Mutating a nanobody against the antitermination protein NusG

The nanobody covered a surface of NusG, from an FCB group bacterium, made of one face of a helix, the loop that follows it and patches nearby. Exposed hydrophobic side chains lay there among several lysines. All structures and binding effects described here were computed, and none was measured.

Target sequence: MKKLLKSWIAIYTKPRHEKRVAKELISKGYHTYLPLVKERRKWSDRKKWVELPLFKSYLFVQTRLNETIHILKIPGIVRIVKFGDKIAIINKKSIDSIKILLKEGYKPKSTDYLLKGDSVIIKEGPLKGLTGEVTQLQDKNYFILKIDSIQSSISVKIDKAFLKSDKAK

Starting nanobody: QVQLVESGGGLVQPRGSLRLSCAASGFTFAIDQMSWYRQAPGKEREMVSTIASLFNITNYSDSVKGRFTISRDNAKNTVYLHMNSLKPEDTAVYYCNAYDFYEDPWGQGTQVTVSS

Modelled complex:
């Protein structure tokens, strides 16, 4: 018997329930991704590092679409993101790009979803092969990754040298 | 090119122990979530254990809880399944899987046989 292929989908959660929902999903055997960024917070006279969701109230799950009814039963989930009546599918490449950005120590920031740049594939450096947009603001170059299903964008500062092709070819 | 290779299976007596390994090669990412599955002859493939970097979570199916331990060594890019107190019912082919890297579900796995 053949099973449907797995797809990445976005889960909208109650505010500040992202970590709790992610833990429950993982414990039930769902392949779950909650992008977190470290922030330095002052608490009393101490500074502490906390990990906060990159996308507030969103996390991602890779599952077969015929298995999603079980996800909705988890407390703290408000809905599965849809375009109309259909579950919105997130490109695996977009998920992988977020993982690369965070693993390489870049500090992506949420940015205006309507901000546009030129379509690019990064040619050099630690982000080689990522696709997205590049724009220049205040003499600095920014790589923009858009996640259309949740109407969100993130950006990182990028060295324009990484946009140049390999001259050895 | 990413590969996941299972090893460490074999024939063992009841109440024996084995350690399975899942090594990644050609890998450019740290392992973030990996699951062990098993399939006995004539049965559906079932999840055995999961390990995730997110919150350092481990979990286990009820049938193996307390007997099996999942662990990882990030320096070796390897995930382990330590199986103790083995029973004949644990006889199966064991697979590791990280769905992020594969559309095709399964390789050959590693055979664990617990004598009856």
């Amino acid at each position: 018997m053949k099973k449907l292929l797995k797809s990445w989908i976005a889960i909208y959660t109650k505010p500040r329930h992202e970590k709790r929902v992610a833990k429950e999903l993982i414990s039930k055997g769902y392949h779950t991704y909650l992008p977190l960024v470290k922030e330095r917070r002052k608490w009393s006279d101490r500074k502490k590092w906390v990990e906060l969701p990159l996308f507030k109230s969103y996390l991602f799950v890779q599952t077969r679409l015929n298995e999603t009814i079980h996800i909705l039963k988890i407390p703290g989930i408000v809905r599965i993101v849809k375009f109309g009546d259909k579950i919105a599918i997130i490109n695996k490449k977009s998920i992988d790009s977020i993982k690369i950005l965070l693993k390489e120590g870049y500090k992506p920031k949420s940015t205006d979803y309507l901000l546009k740049g030129d379509s690019v594939i990064i040619k050099e450096g630690p982000l080689k092969g990522l696709t997205g947009e590049v724009t220049q603001l205040q003499d600095k170059n920014y790589f923009i990754l858009k996640i259309d299903s949740i109407q969100s964008s993130i950006s990182v500062k990028i060295d324009k040298a990484f946009l140049k092709s390999d001259k050895a070819k | 090119q990413v590969q996941l290779v299972e090893s460490g299976g074999g024939l063992v007596q009841p109440r024996g122990s084995l350690r399975l390994s899942c090594a990644a090669s050609g890998f450019t990412f740290a392992i973030d979530q990996m699951s062990w599955y098993r399939q006995a002859p004539g049965k559906e493939r079932e999840m055995v254990s999961t390990i995730a970097s997110l919150f350092n979570i481990t979990n286990y199916s009820d049938s193996v809880k307390g007997r099996f331990t999942i662990s990882r060594d990030n320096a070796k890019n390897t995930v382990y399944l330590h199986m103790n107190s083995l029973k004949p019912e644990d006889t199966a082919v064991y697979y590791c899987n990280a769905y992020d890297f594969y559309e095709d579900p399964w390789g050959q796995g590693t055979q664990v046989t617990v004598s009856s």

Residues are numbered sequentially along each chain, without an antibody numbering scheme. The starting nanobody, whose binding loops are CDR1, CDR2 and CDR3, was the first lead.

The first design had proline in place of Leu54 in CDR2 and serine in place of Asp100 in CDR3. It was predicted to bind far less tightly than the current lead. Leu54 had rested on target Ile26 and Leu34, while Asp100 had hydrogen-bonded to target His31 and paired with target Lys99. Proline may have distorted the loop, but no reliable complex emerged to show it.

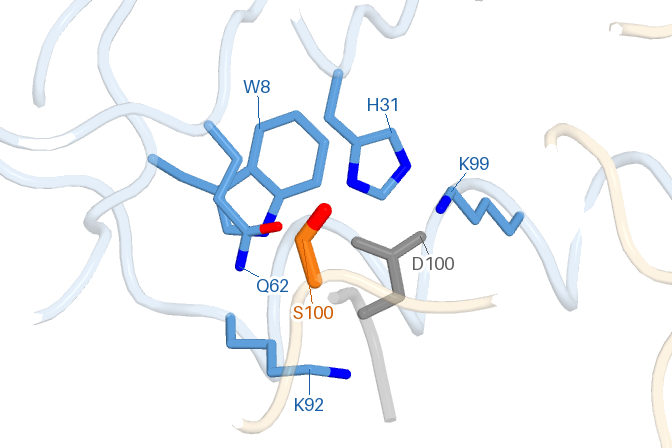
Serine in place of Asp100, overlaid on the starting pose near target His31 and Lys99, with the old side chain gray, the new one orange and target residues blue. These views use one predicted model apiece and draw its polar contacts as dashes; the discussion ignores those that don't recur across predictions.

With aspartate in place of Leu54 and methionine in place of Asp100, the modelled complex weakened. Asp54 only grazed target Ile26, and Met100 kept neither the hydrogen bond nor the salt bridge. A charge beside hydrophobic residues and the loss of polar pairing could each have contributed.

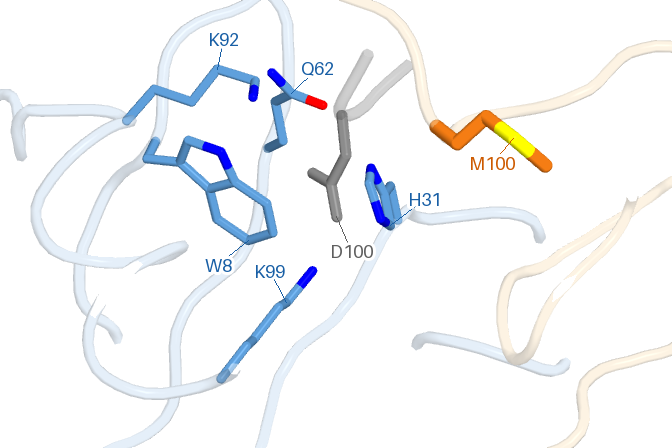
Methionine in place of Asp100, near target His31 and Lys99.

Glutamine in place of Leu54, with proline in place of Tyr102 in CDR3, looked like an improvement in the prediction. Gln54 still lay against target Leu34 and also hydrogen-bonded to its backbone, as leucine's side chain cannot. Tyr102 had made no lasting contact, whereas Pro102 formed a backbone hydrogen bond with target Lys6. This design became the current lead.

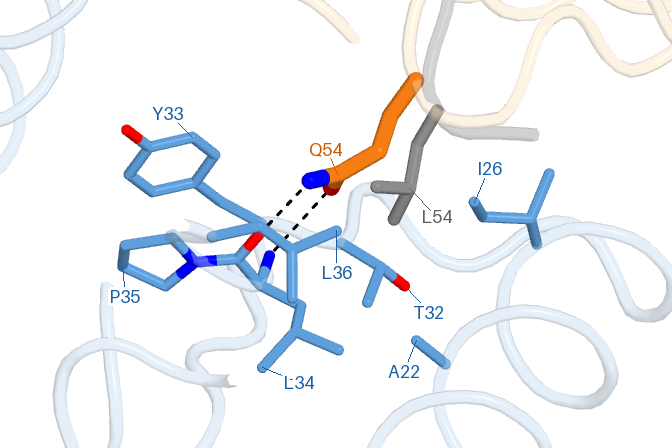
Glutamine in place of Leu54, near target Ile26, Tyr33 and Leu34.

The design with leucine in place of Gln33 in CDR1 and alanine in place of Phe101 in CDR3 behaved in the model much like the current lead. Leu33 gave up glutamine's hydrogen bonds to the backbone of target Tyr30 and Thr32. Ala101 settled against target Lys6 and Gln62, perhaps compensating. Neither mutation was kept.

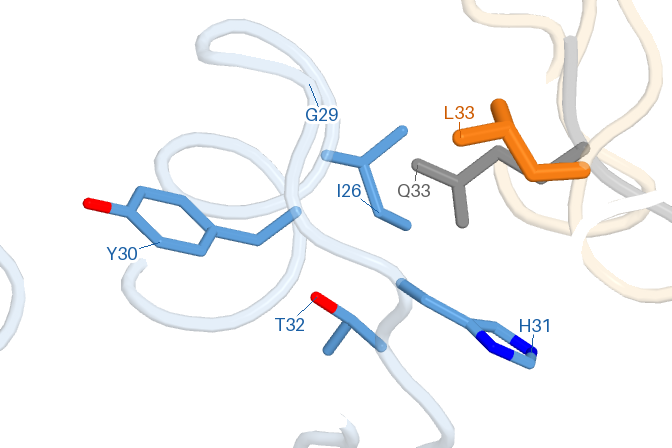
Leucine in place of Gln33, near target Tyr30, His31 and Thr32.

After valine went in place of Ile57 in CDR2 and glycine in place of Pro102, predicted binding deteriorated. The shorter valine still reached target Ile26 but no longer Lys23. Gly102 lost the backbone bond to target Lys6, possibly because glycine loosens a loop.

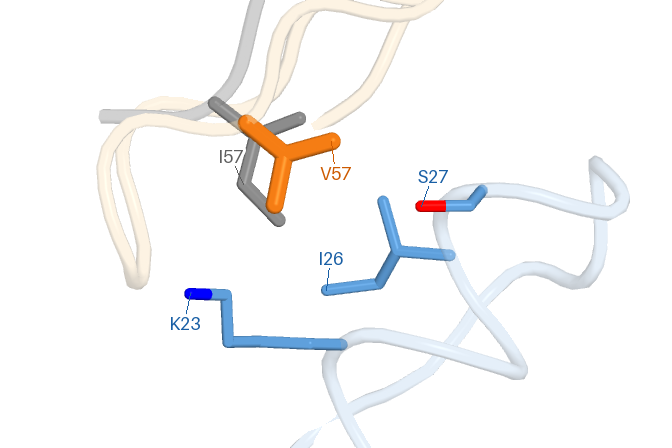
Valine in place of Ile57, near target Lys23 and Ile26.

Glutamate in place of Asp32 in CDR1, with alanine in place of Ile57, greatly weakened computed binding. In the current lead, Asp32 only brushed the target, while Ile57 covered target Lys23 and Ile26. Losing that cover was a plausible cause, though the model found no dependable pose.

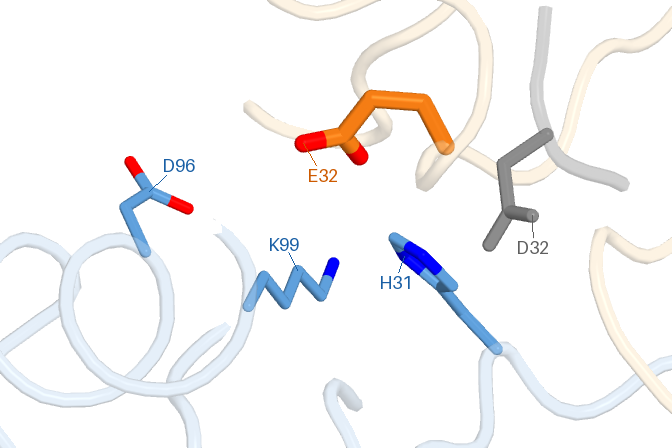
Glutamate in place of Asp32, near target His31, Asp96 and Lys99.

A design with leucine in place of Phe55 and histidine in place of Asn59, both in CDR2, was expected to bind more tightly than the current lead. Phe55 had spread widely over the target helix, whereas Leu55 rested only on Lys19. However, His59 packed against target Ser27, and Gln54 gained target Ile26, Tyr33 and a hydrogen bond to the Thr32 backbone. The smaller leucine may have let its neighbor seat better. Both mutations entered the current lead.

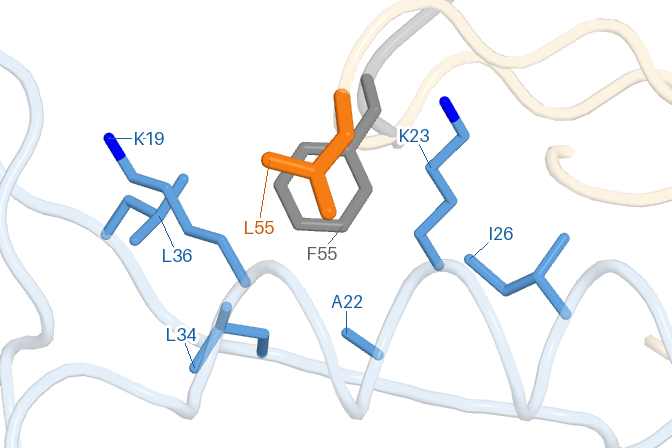
Leucine in place of Phe55, near target Lys19, Lys23 and Leu36.

With methionine in place of Ala52 in CDR2 and serine in place of Gln54, the modelled complex held about as well as before. Ser54 lost glutamine's backbone bonds, but Met52 extended from target Ile26 to Thr32, and Leu55 reached target Leu34 and Leu36. Packing may have offset the lost bonds, and the current lead stayed.

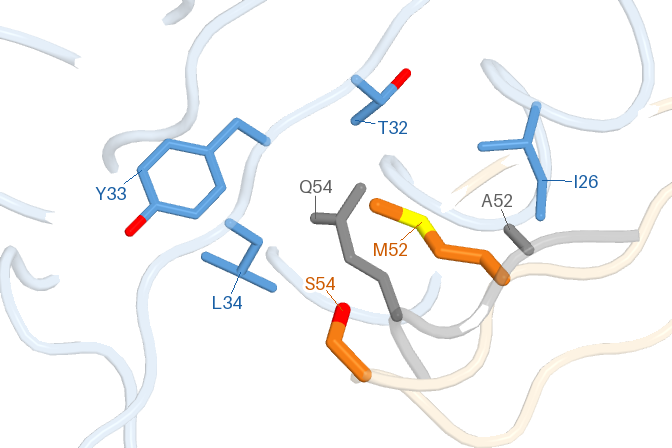
Serine in place of Gln54 and methionine in place of Ala52, near target Ile26, Thr32 and Leu34.

Aspartate in place of Ile57, with tyrosine in place of Asp104 in CDR3, looked like a large step backward in the prediction. Asp57 kept target Lys23 but left the hydrophobic Ile26. Asp104 had formed salt bridges with target Lys6 and Arg64, which the uncharged tyrosine could not replace.

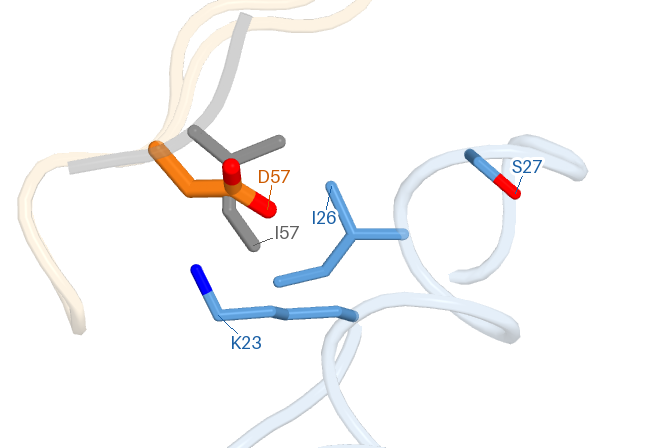
Aspartate in place of Ile57, near target Lys23 and Ile26.

The design with phenylalanine in place of Leu55 and glycine in place of Pro102 was modelled as a weaker binder. The ring regained broad contact with the target helix, but Gln54 lost target Ile26 and Thr32, and Gly102 made no lasting contact. More contact at one position may have come at a neighbor's expense.

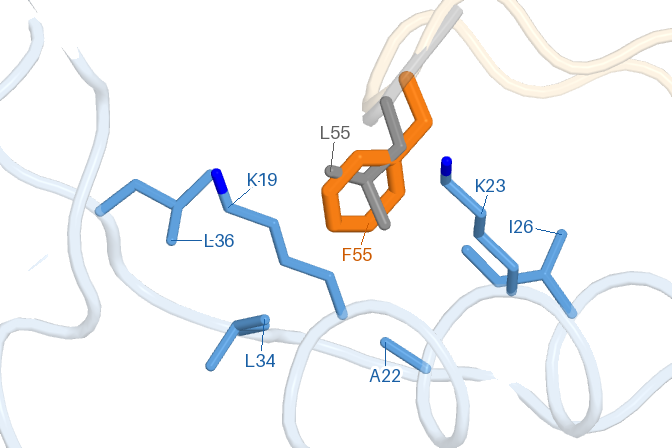
Phenylalanine in place of Leu55, near target Lys19, Ala22 and Ile26.

When phenylalanine in place of Leu55 was paired with glycine in place of Asp104, predicted binding fell sharply. The salt bridges to target Lys6 and Arg64 vanished, the pose shifted, and Gln54 lost the same contacts. Both replacements of Asp104 thus accompanied large losses, suggesting that its charge anchored CDR3.

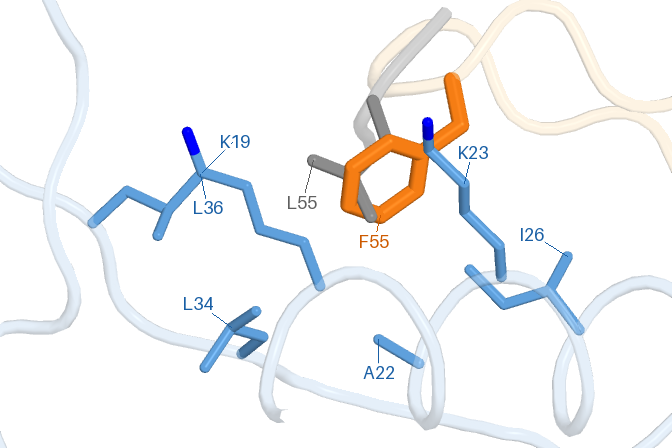
Phenylalanine in place of Leu55, near target Lys19, Lys23 and Ile26.

Tryptophan in place of Tyr99 and serine in place of Phe101, both in CDR3, left computed binding about as it was. Trp99 preserved tyrosine's packing and backbone bond with target His31, so either ring seemed to serve. Ser101, like phenylalanine, hardly met the target. Neither was carried forward.

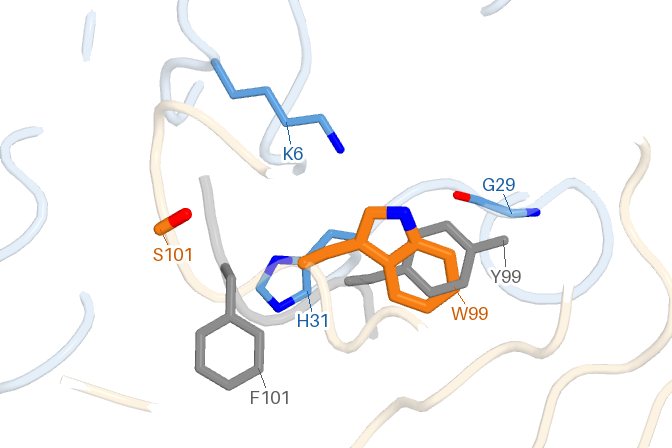
Tryptophan in place of Tyr99 and serine in place of Phe101, near target Lys6, Gly29 and His31.

A design with tryptophan in place of Leu55 and leucine in place of Asp100 was predicted to bind less tightly than the current lead. Trp55 covered much of the target helix, yet Gln54 lost target Ile26, Thr32 and Tyr33, again suggesting crowding by a ring. Leu100 also gave up the hydrogen bond to target His31.

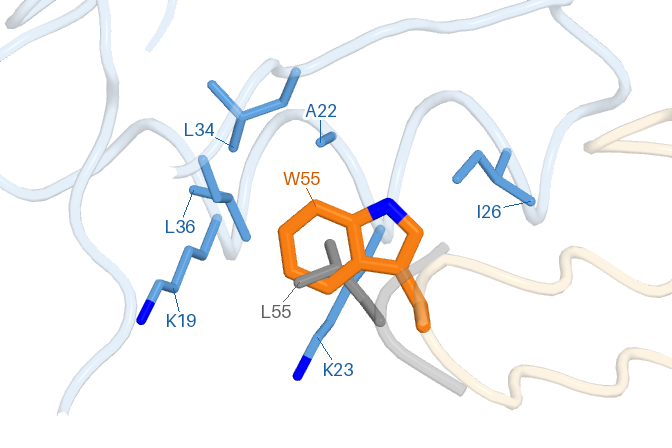
Tryptophan in place of Leu55, near target Lys19, Ile26 and Leu36.

With asparagine in place of Asp100 and glutamine in place of Pro102, the modelled complex stayed about as strong. Asn100 let go of target His31, so that hydrogen bond appeared dispensable. Gln102, like proline, only skimmed target Lys6 and Arg64. The current lead was retained.

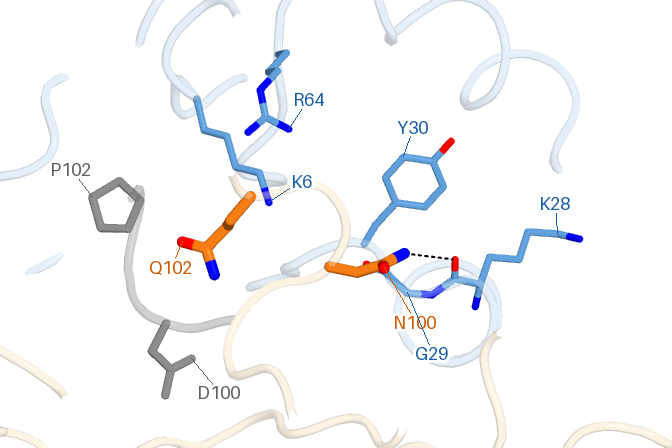
Glutamine in place of Pro102 and asparagine in place of Asp100, with the earlier binder overlaid on the new pose, near target Lys6, Tyr30 and Arg64.

Glutamate in place of Asp100, with aspartate in place of Glu103 in CDR3, looked like a wash in the prediction. Both swaps conserved charge. Glu100 lost its hold on target His31, and Asp103 only brushed target Leu5 and Arg64, where glutamate had made no lasting contact. Neither was adopted.

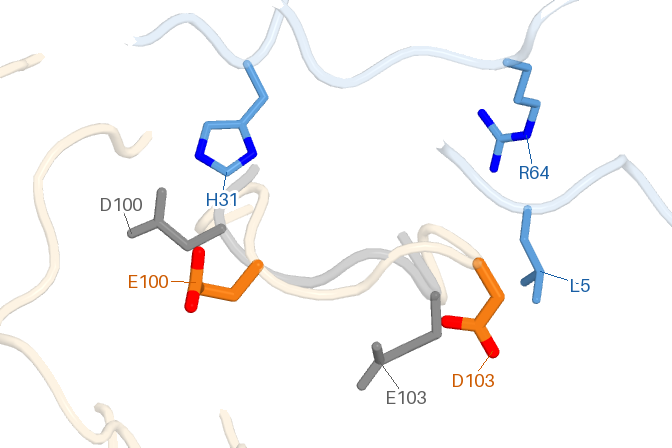
Glutamate in place of Asp100 and aspartate in place of Glu103, near target Leu5, His31 and Arg64.

The design with methionine in place of Ala52 and asparagine in place of Tyr99 was modelled as a severely compromised binder. No trustworthy pose was found. Met52 had been tolerated earlier, albeit beside Ser54, so suspicion fell on losing the ring that had lain over target Gly29 and His31.

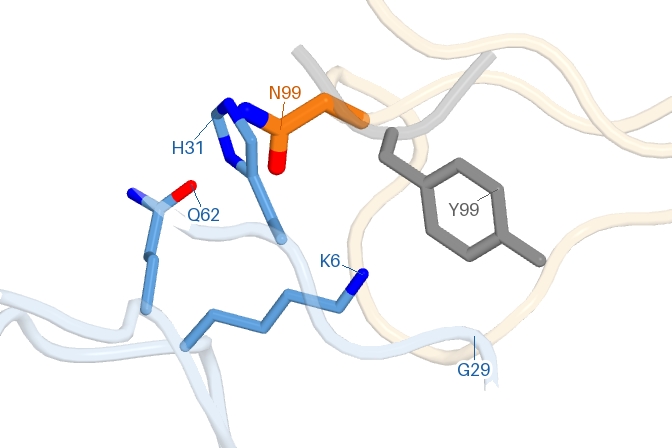
Asparagine in place of Tyr99, overlaid on the current lead's pose near target Gly29 and His31.

After asparagine went in place of Phe101 and leucine in place of Glu103, predicted binding improved. Asn101 made no lasting contact, where phenylalanine had made little. Unlike the glutamate, Leu103 packed on target Leu5, and its backbone hydrogen-bonded to target Lys3 and Arg64. Pro102 also settled against target Leu5 and Lys6. A hydrophobic partner for Leu5 probably drew the loop in, though neither mutation was tried alone. Both were kept.

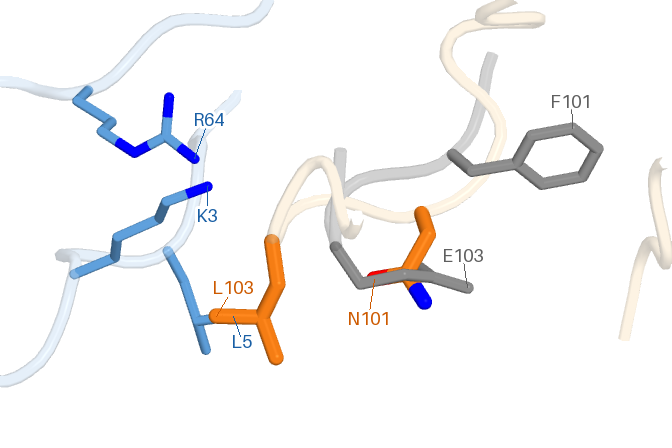
Leucine in place of Glu103 and asparagine in place of Phe101, near target Lys3, Leu5 and Arg64.

That design was the best overall, with a confidently modelled interface and far better predicted binding than the start. It carried Gln54, Leu55, His59, Asn101, Pro102 and Leu103.

Final nanobody: QVQLVESGGGLVQPRGSLRLSCAASGFTFAIDQMSWYRQAPGKEREMVSTIASQLNITHYSDSVKGRFTISRDNAKNTVYLHMNSLKPEDTAVYYCNAYDNPLDPWGQGTQVTVSS

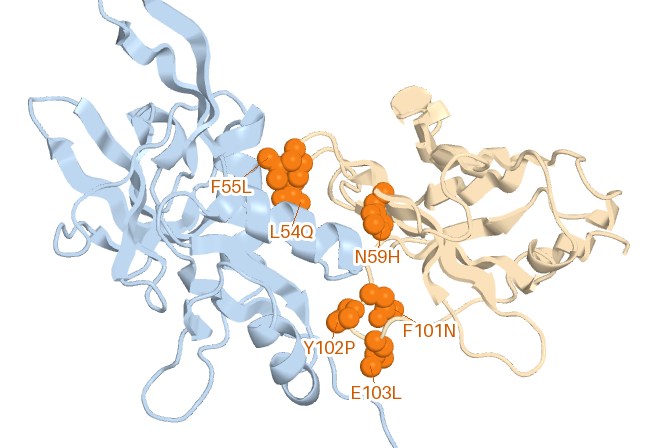
The final complex, with the target pale blue, the binder pale orange and side chains that differ from the start as orange spheres.

Mutations always came in pairs, so preferences at single positions remain inferences. Along the target helix, the predictions favored covering Lys23 and Ile26 with the binder's Ile57, with leucine at binder position 55 and histidine at 59. At the adjoining target loop, they favored an aromatic ring at binder position 99 against His31, and glutamines at 33 and 54 bonding to the exposed backbone, although those bonds could apparently be traded for other contacts. Near the target's N-terminus, they favored leucine at binder position 103 against Leu5, and aspartate at 104 between Lys6 and Arg64.

Binder position 101 was permissive, and 100 accepted asparagine or glutamate. The predictions argued against proline or aspartate at 54, bulky rings at 55, smaller or charged residues at 57, hydrophobic residues or serine at 100, glycine at 102, and giving up the ring at 99 or the charge at 104.